# Fitting a Helical Binder to a Greasy, Positively Charged Patch

Some protein surfaces offer a binder one clear handle. This one offers several that pull in different directions. Oily side chains sit on a helix among lysines and an arginine, a short strand adds a small hydrophobic patch, and a loop near the end of the chain presents a tyrosine, a proline and a phenylalanine in a row. A binder has to cover the grease without bringing the wrong charge to the surrounding positive groups.

The target is a homing endonuclease LAGLIDADG domain-containing protein from Bacillota; the sequence used may be one domain of it. The binder is a 93-residue helical miniprotein. Everything below, structures and outcomes alike, was computed by a model that judges interfaces, and nothing was measured in the lab.

Target sequence: MFIHEIVGIFKDKNGALIVLESGKKIKVNVLPIQLIDSLKKHFIRPAILHHYKLPILIQDTWLQPTLSLKNKECEFINLFKITKIVQKDYGSQIYFKNYSCFISFPTNLVYRYIKRNLDFKLRISYPFE

Starting binder sequence: MDELERILFEFMRKLKRGEKLDFEQFKKDLLEIVDQPWGKLSLFIPKNTLEITFKFLKKFAKRADKKLKKKIKRAMKIIKEMIKKLKKKLKKA

Here is the predicted structure of the unmutated complex.
């Protein structure tokens, strides 16, 4: 499985639904946070601060947690794969090339997370420190 | 993957290494990206990418010698122009 193809890792009962860029879906019998823990062989050491919404880098892929990492309802989204964001009552509808989902964040907060993800991505990529 | 990031990264790598720079091609490459985006999200991402890059270059310029600082400031001027174009498009969007 190529991690860079993942658009999101969503909760599916007591397991997870991995959705790929193609729209292909893979069900697993572990929660999204459990799947992330098993994938993070190259996980950058977590900040000790209460920044539960910091993105996680696995290989070359940035994944944004939707909730606290202690919350079993936490899901993970590649915000860089989003193609469209639509404001809804109490949240946003997020569109990918071949999938869509609802999140309980207003659209301005989704944009703020995209900006934060960009900042982390670019700071690591630039050769000047 | 991201064409804008590739253009910026390659130019900055050349800048750091003291390689020959083609500022007119850099501007042309950025214009091709900046003139394409439609809609709020497609304008937001390149605008912020350019803004973050501008801040990085500003910090780098403080540590650079006189000759390198001039090159960094020229790059920053081009990037600022692109940010202005994207801001104008966002007002219309």
């Amino acid at each position: 499985m190529f991690i860079h193809e993942i658009v999101g890792i969503f909760k599916d009962k007591n397991g997870a639904l991995i959705v790929l860029e193609s729209g292909k879906k893979i069900k697993v019998n572990v929660l999204p946070i459990q799947l992330i823990d098993s994938l993070k062989k190259h996980f950058i050491r977590p900040a000790i601060l209460h920044h539960y919404k910091l993105p996680i880098l696995i290989q070359d892929t940035w994944l944004q947690p939707t909730l606290s990492l202690k919350n079993k309802e936490c899901e993970f989204i590649n915000l860089f794969k989003i193609t469209k964001i639509v404001q809804k009552d109490y949240g946003s509808q997020i569109y990918f090339k071949n999938y869509s989902c609802f999140i309980s964040f207003p659209t301005n907060l989704v944009y703020r997370y995209i900006k934060r993800n960009l900042d982390f991505k670019l700071r690591i990529s630039y050769p000047f420190e | 993957m991201d064409e804008l990031e590739r253009i910026l990264f390659e130019f900055m790598r050349k800048l750091k290494r003291g390689e020959k720079l083609d500022f007119e091609q850099f501007k042309k490459d950025l214009l091709e990206i900046v003139d394409q985006p439609w809609g709020k999200l497609s304008l937001f991402i390149p605008k912020n990418t350019l803004e973050i890059t501008f801040k990085f270059l500003k910090k780098f310029a403080k540590r650079a010698d006189k000759k390198l600082k001039k090159k960094i400031k020229r790059a920053m001027k081009i990037i600022k122009e692109m940010i202005k174009k994207l801001k104008k498009k966002l007002k219309k969007a």

On the target, the site comprises a strand patch (I82, T83, I85), a helix (Y111 to S125) and the tail loop (Y126, P127, F128). In the starting model, the binder's helix 1 lay mainly along the tail loop, while helix 3 ran from the strand patch, past the target's helix, to the same loop. Each variant below was built on the best design so far, the incumbent, and compared with it. The starting design was the first incumbent.

## 1. F9R/R13I/K55R/F56I

The model said that F9R/R13I/K55R/F56I strengthened the interface with the target, so this variant became the incumbent. On helix 1, F9 had rested on the target's S125, and R9 made only light contact with S125 and Y126. I13 settled against P127, which R13 had scarcely met. On helix 3, R55 formed a salt bridge with D119, where K55 had no lasting partner. F56 had touched only Y126; I56 reached L122, R123, Y126 and F128. A plausible reason is the better match of oily and charged groups, but the four changes came together and none can claim the credit.

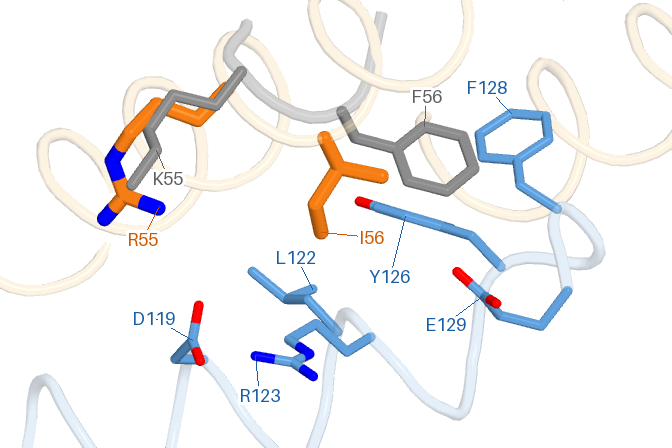
Close-up of F56I and K55R, with the old side chains in gray, the new ones in orange and target residues including D119, L122, Y126 and F128 in blue. Here and below, any dashes link polar atoms that lie close in one sampled model; the description keeps to bonds found in a majority of the models.

## 2. L8F/I45V/I52N/L57V

The predicted outcome for L8F/I45V/I52N/L57V was a large loss of affinity, and the incumbent stayed. In the incumbent, L8 on helix 1 covered Y126. On helix 3, I45 met L118, I52 sat among L118, D119 and L122, and L57 leaned on F128. The model could not place this variant reliably against the target, so its new contacts cannot be read. I52N probably hurt, since it put a polar side chain where an oily one had faced two leucines, but the other three changes may have contributed.

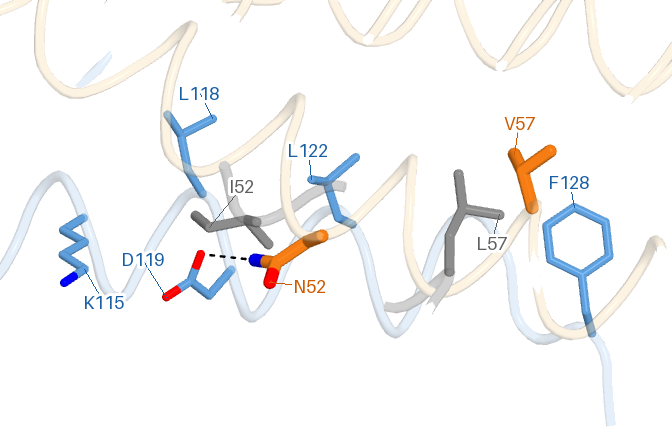
Close-up of I52N and L57V, with target residues including L118, D119, L122 and F128.

## 3. W38E/F44W/F60Y

The binding of W38E/F44W/F60Y was predicted to outperform the incumbent, and this variant took its place. Residue 38, in the loop before helix 3, had no lasting target contact as either W or E. On helix 3, F44 had lain against Y111 and I114; W44 kept both and added K115. Y60 held the same contact with F128 that F60 had made. Nearby, N48 lost its contact with K115, and R55 came close to that lysine, a pairing of like charges. The larger aromatic surface of W44 may have helped, though the model did not test it alone.

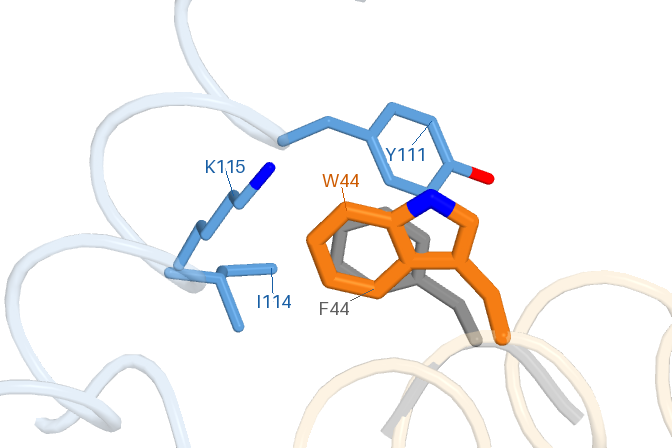
Close-up of F44W, with target residues Y111, I114 and K115.

## 4. L8E/T53F/I56V

The model said that L8E/T53F/I56V greatly weakened the interface with the target, leaving the incumbent in place. On helix 1, E8 replaced L8's oily contact with Y126 by a hydrogen bond. On helix 3, T53 had both hydrogen-bonded to Y126 and rested against it; F53 kept only the second contact. V56 still met Y126 but lost L122, R123 and F128. Farther along helix 1, I13 and K16 both lost P127. The likely reason is lost hydrophobic cover around the tail loop, with the blame shared among the changes.

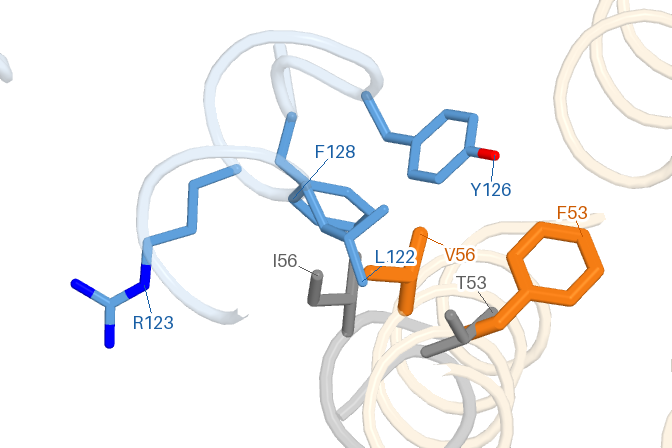
Close-up of I56V and T53F, with target residues L122, R123, Y126 and F128.

## 5. L8F/K40Q/I52V

For L8F/K40Q/I52V, the predicted outcome was a large loss of affinity, so the incumbent carried on. F8 still covered Y126, and Q40, at the start of helix 3, touched Y111 as lightly as K40 had. The clearest local difference was at residue 52: I52 had met L118, D119 and L122, while V52 kept only L122. K16 also lost F128, and R63 lost its hydrogen bond to that residue's backbone. M1 gained contacts with F80, L118 and K121. Valine's smaller side chain may explain the thinner cover at 52, but not necessarily the whole drop.

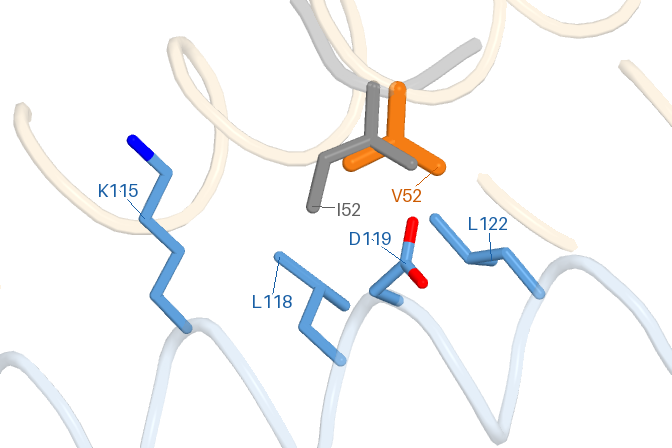
Close-up of I52V, with target residues K115, L118, D119 and L122.

## 6. K40Y/L41I/Y60D

The binding of K40Y/L41I/Y60D was predicted to underperform the incumbent, which was kept. At the start of helix 3, Y40 made fuller contact with Y111 than K40 had, and I41 held all of L41's partners: I82, T83, I85 and Y111. Near the other end of the helix, D60 kept only a light touch on F128, where Y60 had rested firmly. R63's hydrogen bond to the F128 backbone also disappeared, and I56 lost L122. An acid is a poor partner for an oily ring, so Y60D is a reasonable suspect, though not an isolated one.

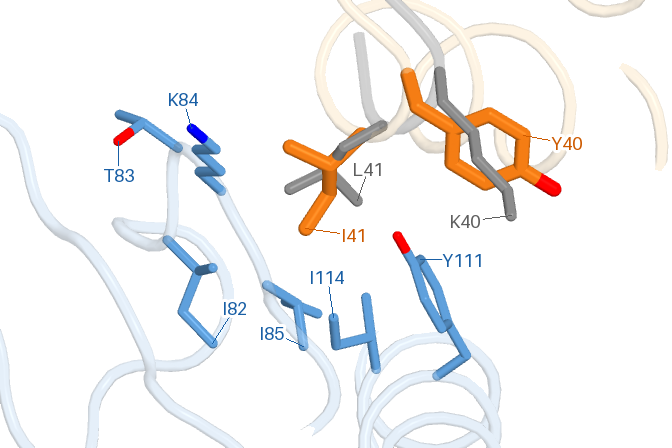
Close-up of L41I and K40Y, with target residues including I82, T83, I85 and Y111.

## 7. I13R/G39S/I56F

The model said that I13R/G39S/I56F weakened the interface with the target, and the incumbent remained. On helix 1, R13 had only slight contact with P127, which I13 had covered. Residue 39, in the loop, met nothing on the target before or after. On helix 3, F56 kept Y126 and F128 but gave up L122 and R123. R9 gained a hydrogen bond to S125, while L8 lost Y126, L57 lost F128 and R63 lost its hydrogen bond to the F128 backbone. The loss of oily contacts probably outweighed the one polar gain.

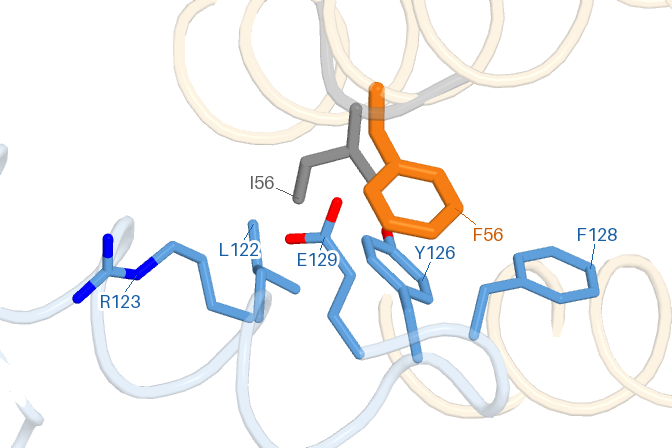
Close-up of I56F, with target residues including L122, R123, Y126 and F128.

## 8. L8I/L41I/I56F/R63F

The predicted outcome for L8I/L41I/I56F/R63F was a large loss of affinity, and the incumbent was retained. On helix 1, I8 lost the contact with Y126 that L8 had made. On helix 3, I41 kept its strand partners and Y111 and added I114, but F56 was left with Y126 alone. F63 could not replace R63's side-chain hydrogen bond to the F128 backbone. New contacts from E5 to L122 and M12 to P127 did not compensate. Lost cover on the tail loop is the likeliest reason, spread over three of the changes.

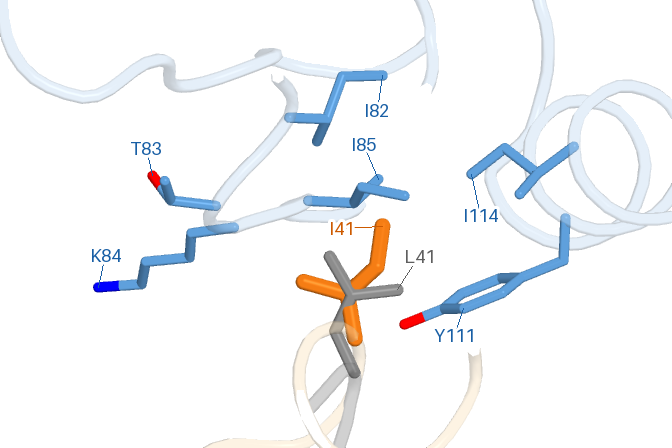
Close-up of L41I, with target residues including I82, T83, I85, Y111 and I114.

## 9. K40I/L41F/N48H/Y60E

The binding of K40I/L41F/N48H/Y60E was predicted to fall short of the incumbent, which stayed. All four positions are on helix 3. I40 lost K40's faint contact with Y111. F41 kept every partner of L41 and added I114, and H48 met K115 more fully than N48 had. E60 still lay against F128. On contacts alone, this variant looked at least as good, so they do not explain the result. One possibility is that a charged E60 suits the oily F128 less well than Y60 did.

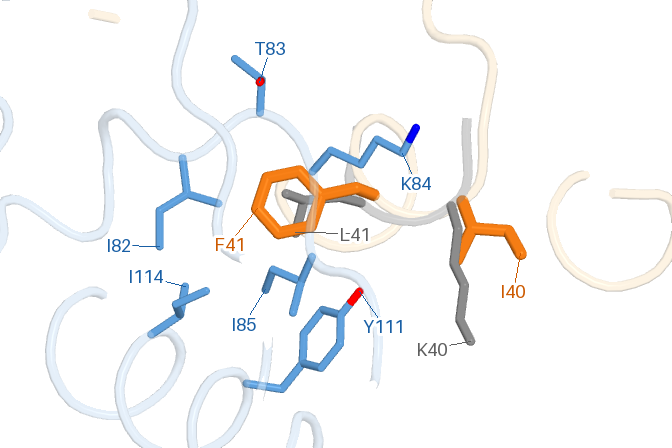
Close-up of L41F and K40I, with target residues including I82, T83, I85, Y111 and I114.

## 10. K16L/R55N/Y60M

The model said that K16L/R55N/Y60M weakened the interface with the target, so the incumbent held. On helix 1, L16 kept P127 but lost F128, both of which K16 had covered. On helix 3, N55 met nothing on the target, which at least removed R55's like-charge closeness to K115. M60 lost Y60's contact with F128, and L57 lost the same partner. R9 gained contact with S125, including a side-chain hydrogen bond to its backbone. The probable reason is that F128 was left much less covered.

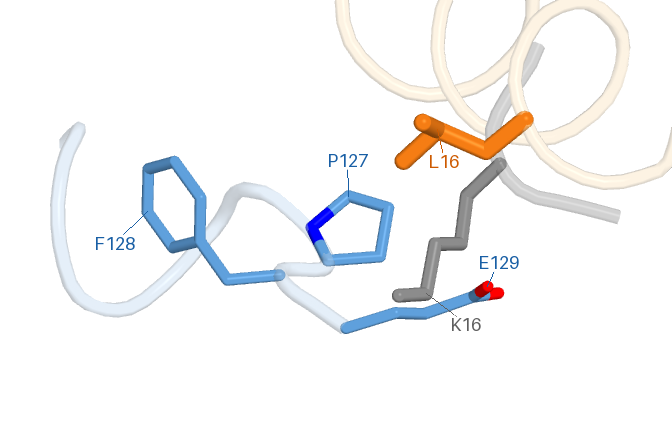
Close-up of K16L, with target residues P127, F128 and E129.

## 11. M12I/K16M/Y60L

For M12I/K16M/Y60L, the predicted outcome was a loss of affinity, and the incumbent was unchanged. On helix 1, I12 kept M12's contacts with Y126 and F128 and added P127, while M16 kept F128 but lost P127. On helix 3, L60 still covered F128. Elsewhere, L57 lost F128, R63 lost its hydrogen bond to the F128 backbone, and K59 came close to R123, a like charge. That repulsion and the missing hydrogen bond may have mattered, but the changed side chains themselves kept most of their contacts.

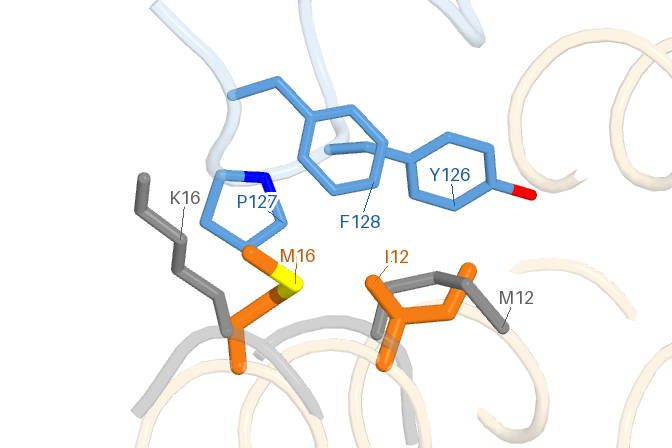
Close-up of M12I and K16M, with target residues Y126, P127 and F128.

## 12. I13L/K16F/W44Y/R63V

The binding of I13L/K16F/W44Y/R63V was predicted to underperform the incumbent, which kept its place. On helix 1, L13 covered P127 just as I13 had, but F16 kept only F128 and lost P127. On helix 3, Y44 gained a side-chain hydrogen bond to the backbone of Y111 and stayed against Y111 and K115, but lost I114. V63 made no lasting contact, ending R63's hydrogen bond to the F128 backbone. M12 and L57 also lost F128. Valine cannot make R63's side-chain hydrogen bond, which is one likely part of the loss.

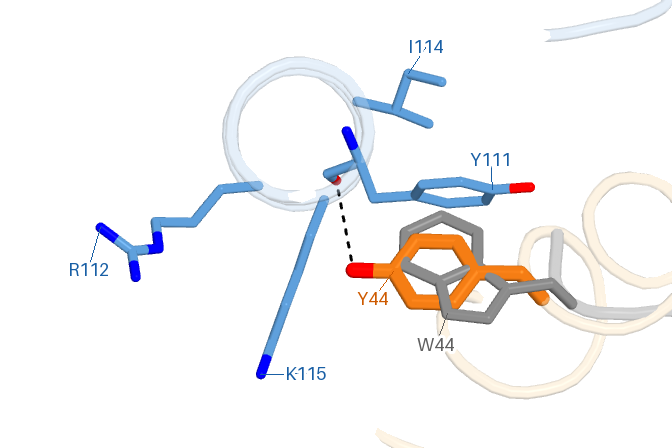
Close-up of W44Y, with target residues including Y111, I114 and K115.

## 13. R9H/M12D/I52A

The model said that R9H/M12D/I52A greatly weakened the interface with the target, and the incumbent went forward. On helix 1, H9 lost R9's light contact with S125 and Y126, and D12 only grazed the Y126 and F128 that M12 had covered. On helix 3, A52 lost L118 and kept slight contact with D119 and L122. L8 lost Y126, while I13 and K16 lost P127. The likely reason is that an acid and a very small side chain replaced two larger oily ones, though their effects cannot be separated.

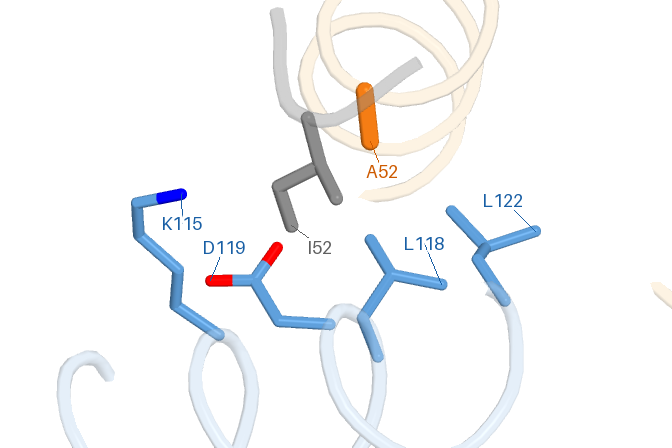
Close-up of I52A, with target residues K115, L118, D119 and L122.

## 14. E5P/L15R/I56M

The predicted outcome for E5P/L15R/I56M was a large loss of affinity, so the incumbent stayed. In the incumbent, E5 on helix 1 formed a salt bridge with K121, L15 touched F128 lightly, and I56 on helix 3 met L122, R123, Y126 and F128. The variant had no trustworthy docked arrangement, so the fate of those contacts is unknown. Proline generally fits poorly within a helix, which makes E5P a plausible culprit, but L15R and I56M cannot be cleared.

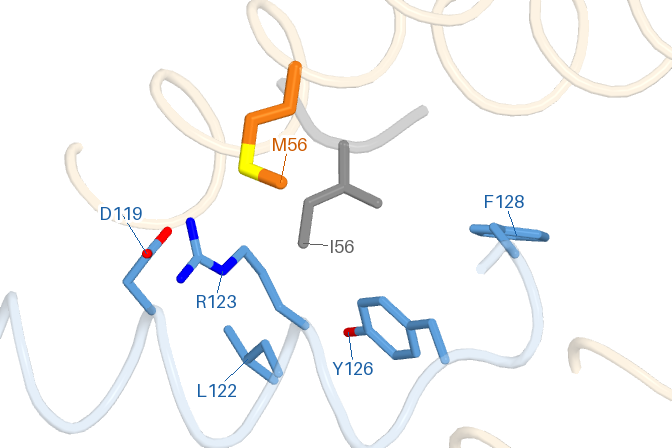
Close-up of I56M, with the variant laid onto the earlier design's pose and target residues including L122, R123, Y126 and F128.

## 15. E5W/M12Q/N48Q/I56W

The binding of E5W/M12Q/N48Q/I56W was predicted to fall far below the incumbent, which remained. On helix 1, W5 lost the salt bridge to K121 but still lay against it, added L122 and S125, and hydrogen-bonded to S125. Q12 kept Y126 but lost F128. On helix 3, Q48 touched K115 and L118 as lightly as N48 had, and W56 kept L122, R123 and Y126 but lost F128. L8 and I13 also lost their loop partners. Weaker oily cover of the tail loop probably outweighed the gains around W5.

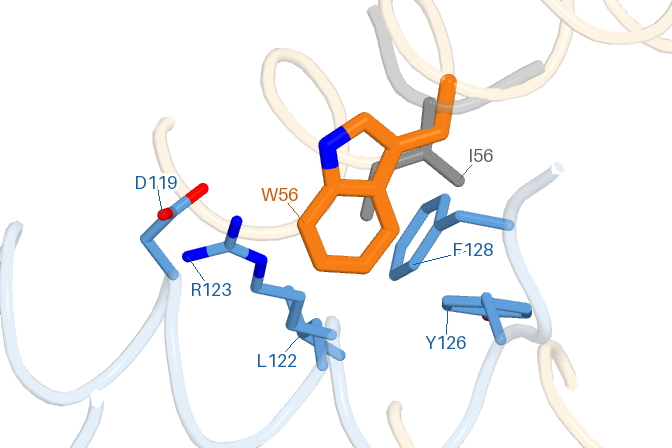
Close-up of I56W, with target residues including L122, R123, Y126 and F128.

## 16. E5K/R9K/Y60R

The model said that E5K/R9K/Y60R weakened the interface with the target, and the incumbent was kept. On helix 1, E5's salt bridge with K121 gave way to K5 sitting near the same lysine, positive beside positive. K9 touched S125 and Y126 as lightly as R9 had. On helix 3, R60 still lay against F128. K16 gained a side-chain hydrogen bond to the P127 backbone but lost F128, and L41 lost I85. Charge repulsion at K121 is the simplest explanation, although Y60R may also have counted.

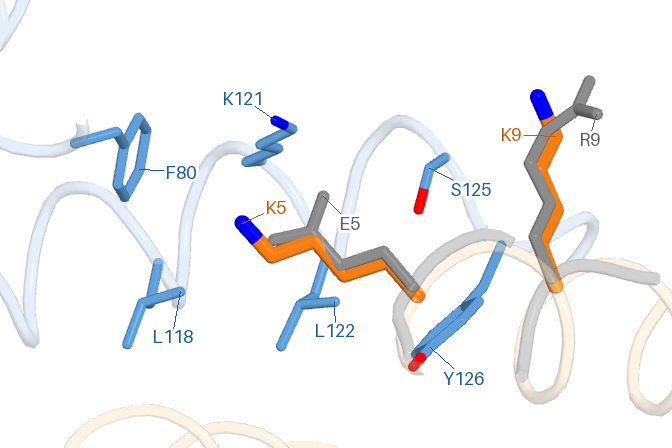
Close-up of E5K and R9K, with target residues including K121, L122, S125 and Y126.

## 17. E5H/L8A/I13L/K16M

For E5H/L8A/I13L/K16M, all on helix 1, the predicted outcome was a loss of affinity, and the incumbent stood. H5 lost the salt bridge with K121 but touched K121, L122 and Y126 and hydrogen-bonded to S125. A8 still met Y126, L13 still met P127, and M16 kept both P127 and F128. D2 even formed a new salt bridge with K121, and R9 gained contact with S125. The contacts therefore do not explain the drop. Alanine's smaller oily surface at residue 8 may be part of it.

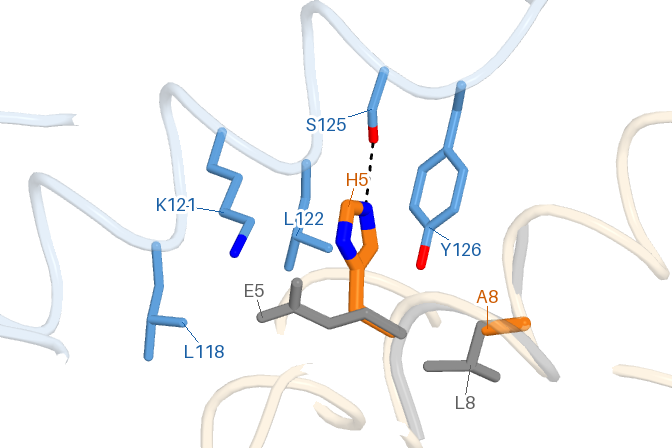
Close-up of E5H and L8A, with target residues including K121, L122, S125 and Y126.

## 18. M12A/I45T/N48T

The binding of M12A/I45T/N48T was predicted to fall far below the incumbent, which was left unchanged. In the incumbent, M12 on helix 1 covered Y126 and F128, while on helix 3 I45 touched L118 lightly and N48 brushed K115 and L118. The model gave no dependable placement for this variant, so its contacts cannot be compared. Trimming M12 to alanine removes much of an oily side chain, a likely weakness, but I45T and N48T were never separated from it.

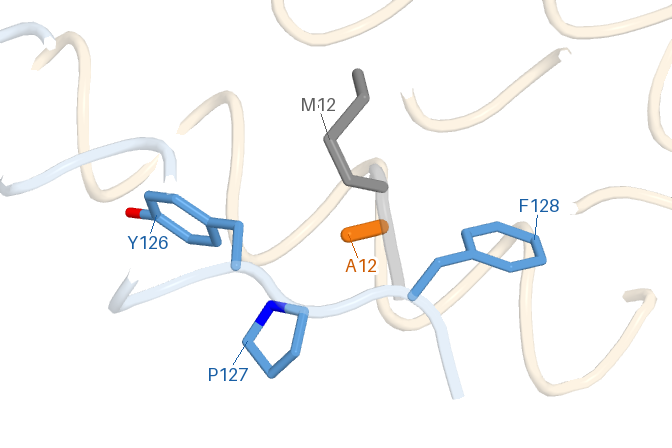
Close-up of M12A, with target residues Y126, P127 and F128.

## The best design

The overall best was the W38E/F44W/F60Y variant, which also carries F9R, R13I, K55R and F56I from the first round. It was predicted to bind better than the starting design. Whether it binds in reality is unknown.

Best binder sequence: MDELERILREFMIKLKRGEKLDFEQFKKDLLEIVDQPEGKLSLWIPKNTLEITFRILKKYAKRADKKLKKKIKRAMKIIKEMIKKLKKKLKKA

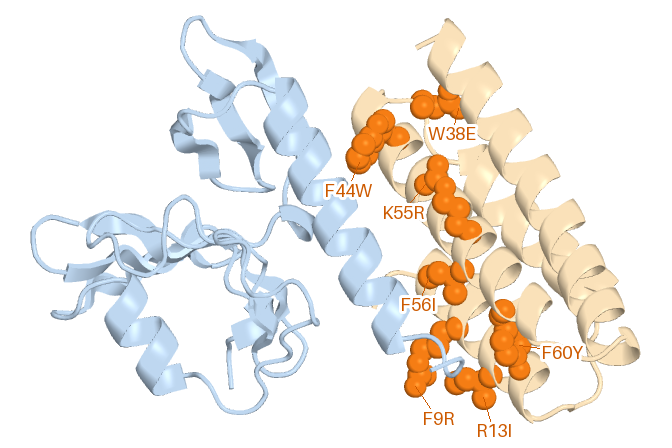
The whole final complex, with the target in pale blue, the binder in pale orange and the side chains that differ from the start as orange spheres.

## What this target wants from a binder

The predictions favor broad oily cover of the target's tail loop, Y126, P127 and F128. On helix 1, that means L8, M12 and I13, with the long, positively charged K16 alongside. On helix 3, it means I56, L57 and an aromatic at 60. Every replacement tried at these positions in the final design came in a variant predicted to do worse, but always with other changes, so each preference is a lean rather than a proof. At 56, isoleucine was the best choice seen: V, F, M and W all appeared in losing variants.

Against the target's helix, the predictions favor a full-sized oily side chain at 52, where N, V and A all accompanied large predicted losses. Tryptophan at 44 suits Y111, I114 and K115, and L41 suits the strand patch. I41 and F41 kept L41's contacts, so the evidence against them is weak.

Polar groups matter at a few points. The best design pairs an acid at 5 with K121, hydrogen-bonds T53 to Y126, and uses R63 to reach the F128 backbone. Swaps that removed these interactions all sat in losing variants. R55 is less clear: its early salt bridge with D119 is absent from the final model, where it lies near K115 instead.

What to avoid, as far as the predictions go, is an acid facing F128, a positive charge beside K121, and small or polar side chains in the oily contacts. Extra contacts are no guarantee either, since some variants gained them and were still predicted to bind less well.